# A nanobody interface on an Hpt domain

## The starting design

The starting design is a 122-residue nanobody that sits against the helices of an Hpt domain-containing protein from a Gemmatimonadales bacterium. All structures and effects described here are computed, and no binding was measured. Residues are numbered sequentially along each chain, not by an antibody scheme.

Target: MTEPESGGPLLDPAAFVRLREWGGDELLRKMIELFIQNTPARMDQIRTGVTDGDADAIERGAHSLKSSCGNLGAEQTRALAQRMETLGEESRLDEARALLPELDTTYDATLRAMIQARDRNVKEKTE

Starting design: QVQLQESGGGLVQAGGSLRLSCAASGNISDTDPVGWYRQAPGKERELVAGIFYLGAIAYADSVKGRFTISRDNAKNTVYLQMNSLKPEDTAVYYCAVILNILLVDTEEGGYWGQGTQVTVSS

The two are predicted to dock like this:
Amino acid sequence: MTEPESGGPLLDPAAFVRLREWGGDELLRKMIELFIQNTPARMDQIRTGVTDGDADAIERGAHSLKSSCGNLGAEQTRALAQRMETLGEESRLDEARALLPELDTTYDATLRAMIQARDRNVKEKTE
Amino acid sequence: QVQLQESGGGLVQAGGSLRLSCAASGNISDTDPVGWYRQAPGKERELVAGIFYLGAIAYADSVKGRFTISRDNAKNTVYLQMNSLKPEDTAVYYCAVILNILLVDTEEGGYWGQGTQVTVSS
Repeated sequence: MTEPESGGPLLDPAAFVRLREWGGDELLRKMIELFIQNTPARMDQIRTGVTDGDADAIERGAHSLKSSCGNLGAEQTRALAQRMETLGEESRLDEARALLPELDTTYDATLRAMIQARDRNVKEKTE
Repeated sequence: QVQLQESGGGLVQAGGSLRLSCAASGNISDTDPVGWYRQAPGKERELVAGIFYLGAIAYADSVKGRFTISRDNAKNTVYLQMNSLKPEDTAVYYCAVILNILLVDTEEGGYWGQGTQVTVSS
């Protein structure tokens, strides 16, 4: 297995630190839960947009995924989502189709890491 | 591209109220965090109030209970109601849409307004 050199972790912990500073563990937990609950639909919007040749759907789904990732430190998926957003905005559908497998794979890994992060943050409660 | 225009700043007596408005031109998704930040002379820019991903709201401890953030999606506008103002609230207030929390202090991290001065006199 070869890790990309663009990397760093799938979830940069500096984002979690900043969210805790801004709104405590409650903001962080809520943001993680909303990511898990809502980003699958954004990824589906992108997939469907590629299949249907719907540049607007690609752009809108990619923008939402980019924002969700950027606010939780998921930089690898954020960067791919930004590239996908640009391709949708410019109606570069063949390039969007070519990028989709990498975005899909990276997003799946990011979602799994986010679920693990949720589980770690549950341990920080006094239970 | 998105442009943000703040309004509603000014000079106010301690204990008074102001309402800041941030009108956005362009497409802002419901998932984009939007909020108010402030910077007093010699201090770092700090979050005042934000509406985060899908409606999660946070306030700085120093303004909790006094300030209220709200959003009107139909008007593409974000508001900050500031009550019980104190001299310590004096700062330039910025509206921002944050695209990357790791880059929030840079031009690549989001869209920022030009800022509006709020001055609270004793």

In CDR1, Thr31 and Asp32 meet the target's His63, Ser64 and Ser67, while Pro33 rests on its Asn71. In CDR2, Phe52 and Tyr53 cover a hydrophobic patch formed by target Trp22, Leu27, Met31, Leu34 and Phe35. CDR3 places Ile101 and Leu102 along the target helix carrying Ala15, Arg18 and Leu19. Each new design adds substitutions to the template, the best design up to that point.

## CDR1 and its neighbours

With T31R and N100S, the design is expected to be a much weaker binder. In the template, Thr31 packs on target Ser64 and Asn100 hydrogen-bonds to target Glu75. The variant has no reliable pose, so its contacts cannot show which substitution is responsible.

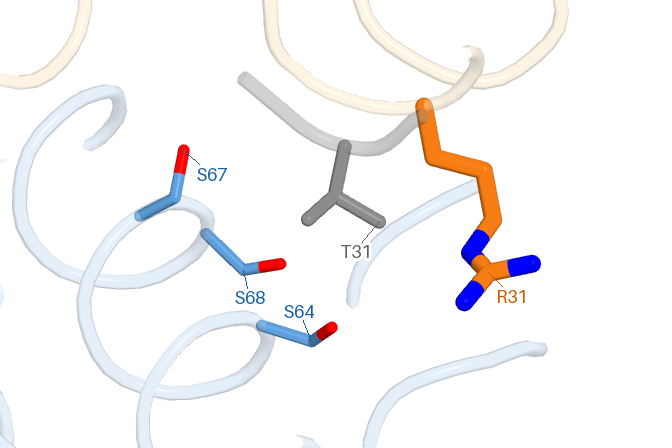
T31R laid onto the earlier pose, with the old side chain in gray, the new one in orange and target Ser64, Ser67 and Ser68 in blue. These views use one predicted model apiece and draw its polar contacts as dashes; the discussion ignores those that don't recur across predictions.

The pair T31W and E107A is predicted to stabilize the complex, and this design becomes the template. Trp31 keeps the backbone hydrogen bond to target Ser67, adds one to Ser64, and extends its packing to Asn38, Thr39, Arg42 and Ser68. A broad indole ring can cover polar side chains that threonine cannot reach. This is the likelier source of the gain, since binder position 107 makes no steady contact before or after.

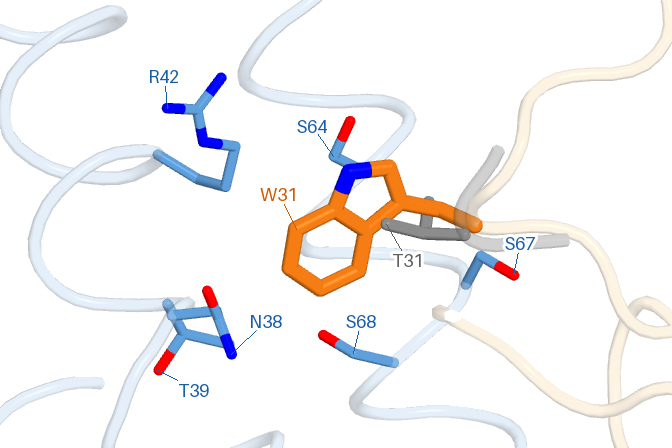
T31W beside target Asn38, Thr39, Arg42 and Ser64.

Combining W31T with Y53F is expected to give a weaker binder. Phe53 gives up the tyrosine's hydrogen bond to the backbone of target Met31 but adds packing on Phe35. Thr31 keeps only a hydrogen bond to target Ser64, which suggests that the lost indole surface is costly.

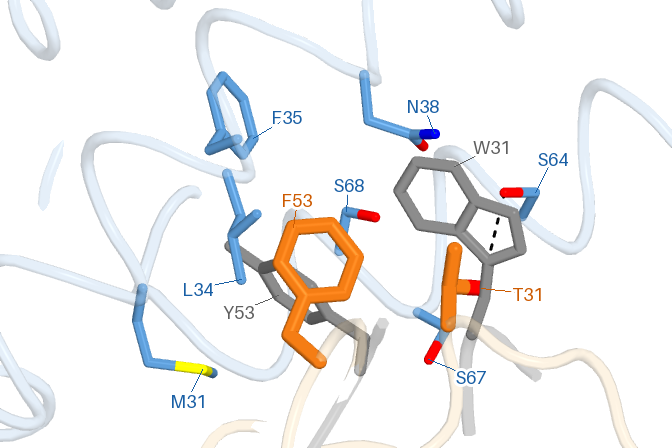
Y53F and W31T with target Met31, Leu34, Phe35, Asn38 and Ser64.

## CDR3 and the hydrophobic patch

N100P together with L102F is predicted to destabilize the complex. Binder position 100 only grazes the target in either form. Leu102 packs on target Asp12, Ala14 and Ala15, whereas Phe102 finds no steady contact. The binder's Asp32 also loses its bond to target Ser67, and Pro33 and Ile98 lose hold of target Asn71. The rigid proline or the bulky ring may reshape the loop.

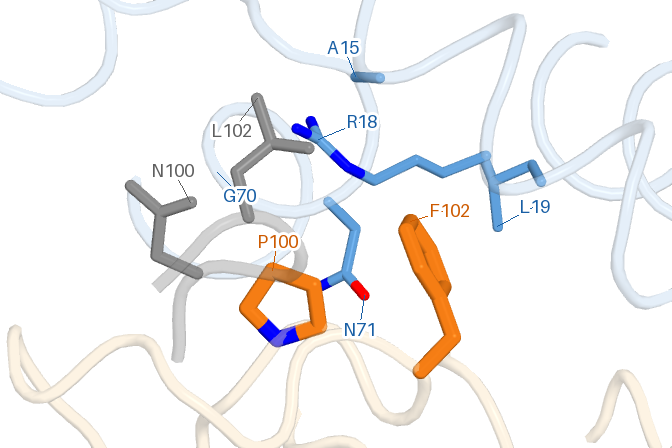
L102F and N100P near target Ala15, Arg18, Gly70 and Asn71, with the old binder laid onto the new pose.

A far weaker binder is expected from F52G and I101F. Glycine removes the ring that lay on target Leu19, Trp22, Leu27 and Met31. Phe101 still packs nearby, but lacks the isoleucine's contact with target Ala15 and its backbone bonds to Arg18 and Gly70. The pose shifts, and Trp31 leaves target Asn38, Thr39 and Arg42.

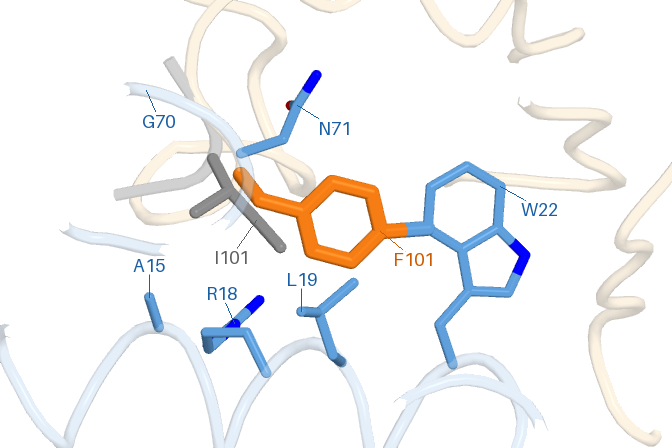
I101F among target Arg18, Leu19, Trp22 and Asn71.

The design carrying Y53F and L102N is expected to be a stronger binder and becomes the template. With Trp31 present this time, Phe53 packs on target Met31, Leu34 and Ser68, as tyrosine did, and also on Phe35, Asn71 and Leu72. Shedding the hydroxyl may let the ring settle further into this largely nonpolar site. Asn102 trades leucine's packing for hydrogen bonds to target Asp12 and the Ala15 backbone. Either change could supply the gain.

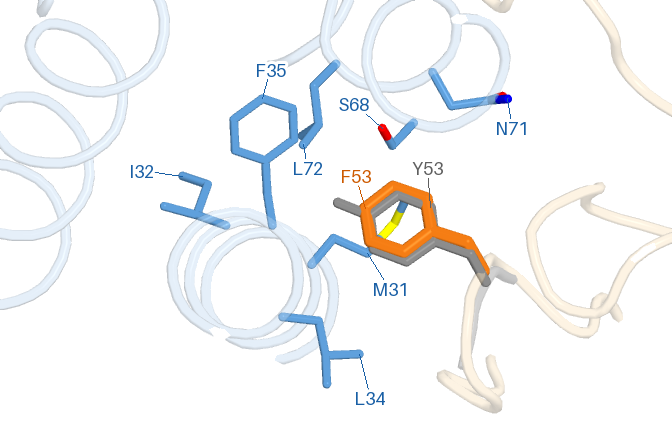
Y53F with target Met31, Leu34, Phe35, Asn71 and Leu72.

P33A and F52I are predicted to destabilize the complex severely. Both shrink side chains that touch the target, Pro33 at its Asn71 and Phe52 across the hydrophobic patch. A branched isoleucine may be a poor replacement for a flat ring, but the pose is too uncertain to tell.

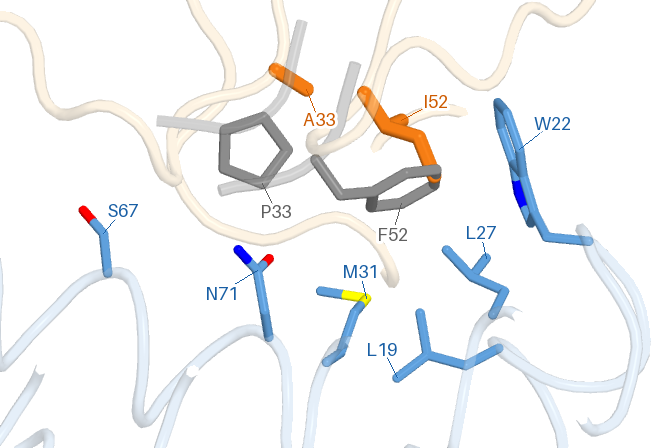
F52I and P33A near target Trp22, Leu27, Met31 and Asn71.

With F53A and V104L, the prediction is a much weaker binder. Leu104 packs on target Trp22 just as valine does. Ala53, however, abandons the ring's hydrophobic contacts and only brushes target Asn71, while Trp31 loses target Thr39, Arg42 and Ser67. The emptied site at 53 is the more plausible cause.

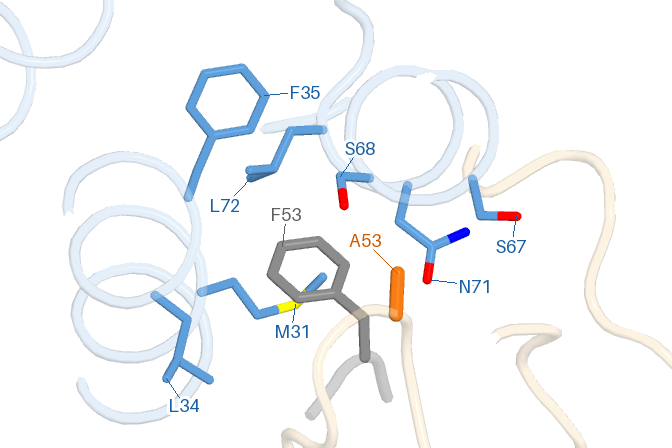
F53A facing target Met31, Leu34, Phe35 and Asn71.

## Around the target's Asn71 and Ser67

Introducing P33K and N100I is predicted to destabilize the complex greatly. Pro33 lies against target Asn71, where a long, charged lysine may not fit, and Asn100 only skims target Gly70, Glu75 and Arg78. No dependable pose emerges to test that explanation.

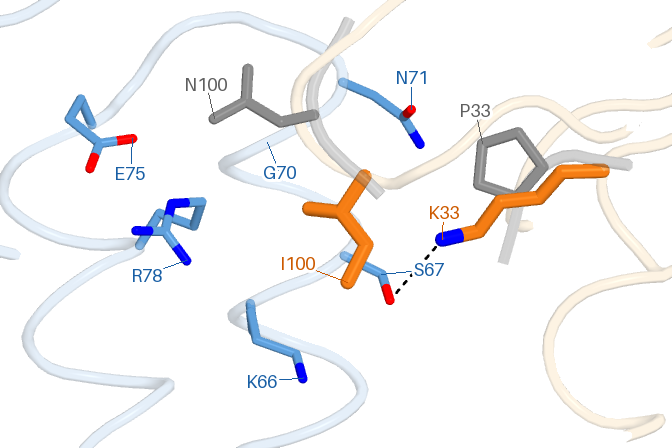
N100I and P33K near target Gly70, Asn71, Glu75 and Arg78.

D32N with N102H yields what is expected to be a weaker binder. Asn32 keeps the hydrogen bond to target His63 but loses the one to Ser67. His102 packs on target Ala14 and Ala15 without the asparagine's bonds to Asp12 and the Ala15 backbone. Both positions remain polar, so the fit of each polar group appears to matter.

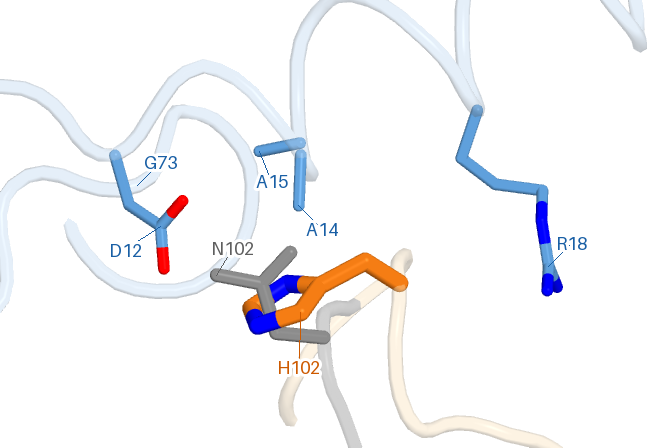
N102H beside target Asp12, Ala14 and Ala15.

A large destabilization is predicted for F52Y and V104L. Tyr52 stays on target Trp22, Leu27 and Met31 but loses Leu19, while Leu104 retains valine's contact with Trp22. The binder's Asp32 loses its bond to target Ser67, and Asp105 its salt bridge to target Arg18. A hydroxyl may suit the nonpolar patch poorly, although V104L appears in both this design and the F53A design and could share the blame.

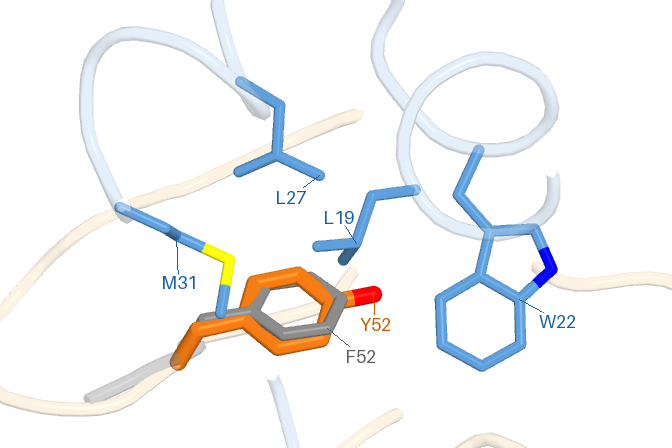
F52Y against target Leu19, Trp22, Leu27 and Met31.

The design with W31T and A56P is expected to bind more weakly. Pro56 adds target Leu34 to alanine's contact with Lys30. That apparently does not offset the retreat at binder position 31, where only a hydrogen bond to target Ser64 remains. Phe53 also slips off target Asn71.

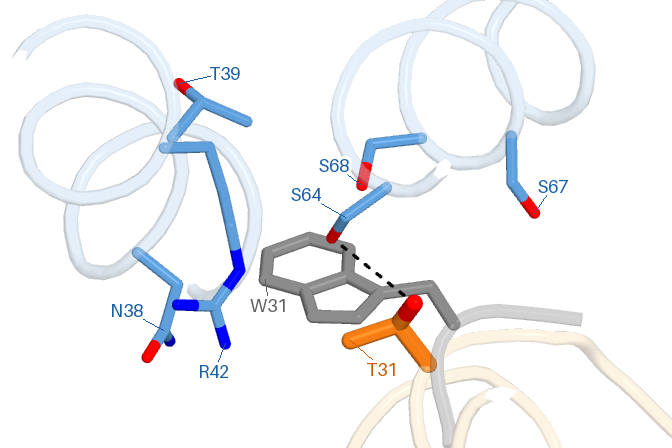
W31T with target Asn38, Thr39, Arg42 and Ser64.

P33S and L103R are predicted to stabilize the complex, and both pass into the template. Ser33 hydrogen-bonds to target Asn71, where proline only packed, so a small hydroxyl seems well matched to this amide. Position 103 has no steady target contact as leucine or arginine, but could influence CDR3. Ile101 gains a backbone bond to target Arg18, although the Asp105 salt bridge to that residue and the Trp31 backbone bond to target Ser67 disappear.

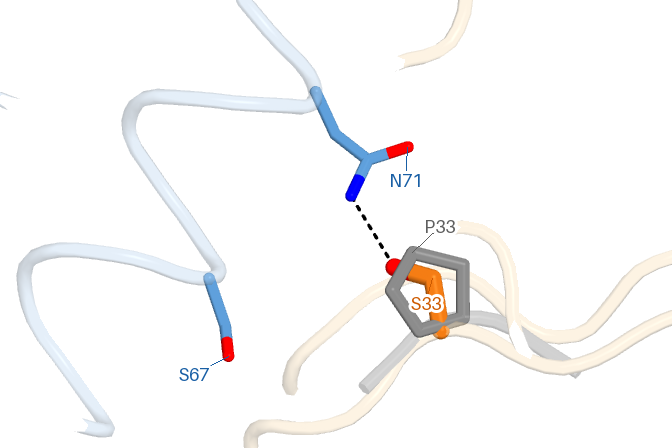
P33S beside target Ser67 and Asn71.

## Side-chain shape across the loops

G50A and F53L together make for a predicted weaker binder. Gly50 lies at the edge of target Trp22, and Ala50 makes no steady contact. Leu53 keeps target Met31, Leu34 and Ser68 but misses Phe35, Asn71 and Leu72, suggesting that hydrophobicity without the ring's reach is insufficient.

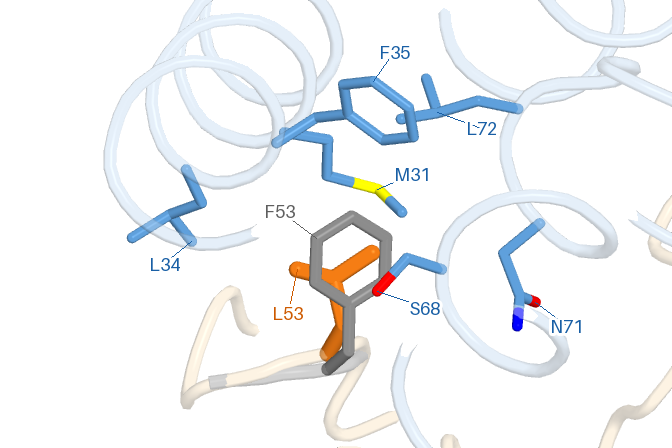
F53L with target Met31, Leu34, Phe35 and Leu72.

Pairing W31T with R103G is expected to weaken binding sharply. Thr31 touches only target Ser64, and Phe52 loses target Leu19. Gly103, like arginine, has no steady contact. Its flexibility might deepen the loss, but the contacts do not explain why this reversion fares worse than the earlier ones.

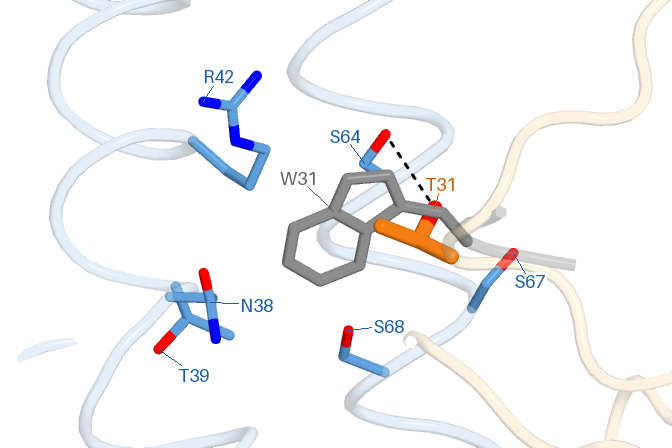
W31T near target Asn38, Thr39, Arg42, Ser64 and Ser68.

L54V with I101L is predicted to be strongly destabilizing. The shorter Val54 holds target Leu34 but not Asn38. Leu101 stays on target Arg18 and Leu19 while losing Ala15 and Asn71, and neighbouring Asn102 loses its bond to target Asp12. Even conservative substitutions seem to disturb these closely fitted sites.

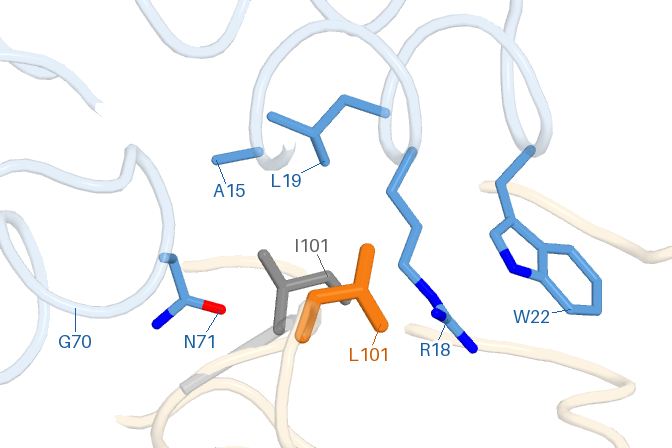
I101L among target Ala15, Arg18, Leu19 and Asn71.

For S33D and F53L, a much weaker binder is expected. Asp33 still hydrogen-bonds to target Asn71, but the Ile98 backbone no longer does. Leu53 loses target Met31, Asn71 and Leu72, and Trp31 loses target Thr39 and Ser68. Leucine again covers less than phenylalanine, and the new charge at 33 may add a penalty.

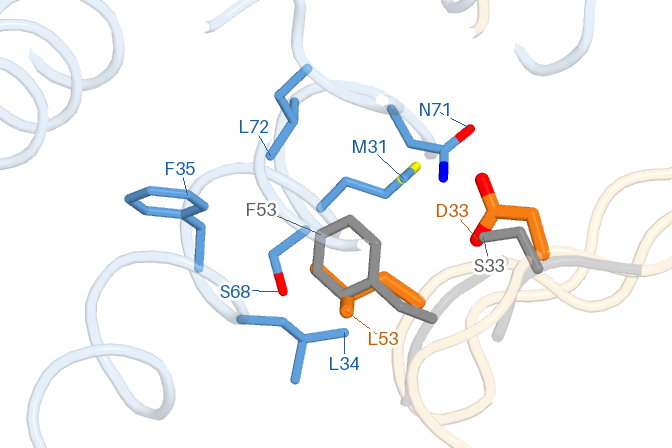
F53L and S33D with target Leu34, Phe35, Ser68 and Asn71.

## What the target wants from a binder

The best design carries T31W, P33S, Y53F, L102N, L103R and E107A. It has a confidently modelled interface and is expected to be a far stronger binder than the starting design.

Final design: QVQLQESGGGLVQAGGSLRLSCAASGNISDWDSVGWYRQAPGKERELVAGIFFLGAIAYADSVKGRFTISRDNAKNTVYLQMNSLKPEDTAVYYCAVILNINRVDTAEGGYWGQGTQVTVSS

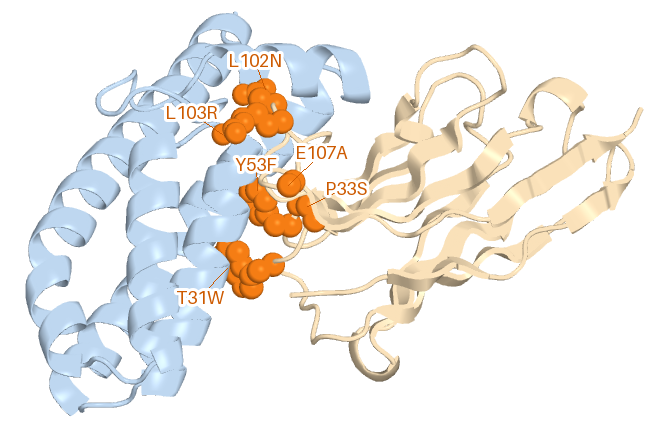
The final complex, with the target in pale blue, the binder in pale orange and side chains that differ from the start as orange spheres.

Because substitutions came in pairs, the preference at any one position is an inference. The predictions favor an aromatic core on the binder: Trp31 over the target's Asn38, Thr39 and Arg42, Phe52 on its Leu19, Trp22, Leu27 and Met31, and Phe53 against its Leu34, Phe35 and Leu72. Beside these, Leu54 and Ile101 supply closely fitted aliphatic packing.

Around this core, the predictions favor compact polar side chains: Asp32 for target His63 and Ser67, Ser33 for target Asn71, and Asn102 for target Asp12 and the Ala15 backbone. They disfavor designs that shrink the aromatic residues, put a hydroxyl on the ring at 52, reshape Ile101, place a charge at 33 or bring a ring to 102.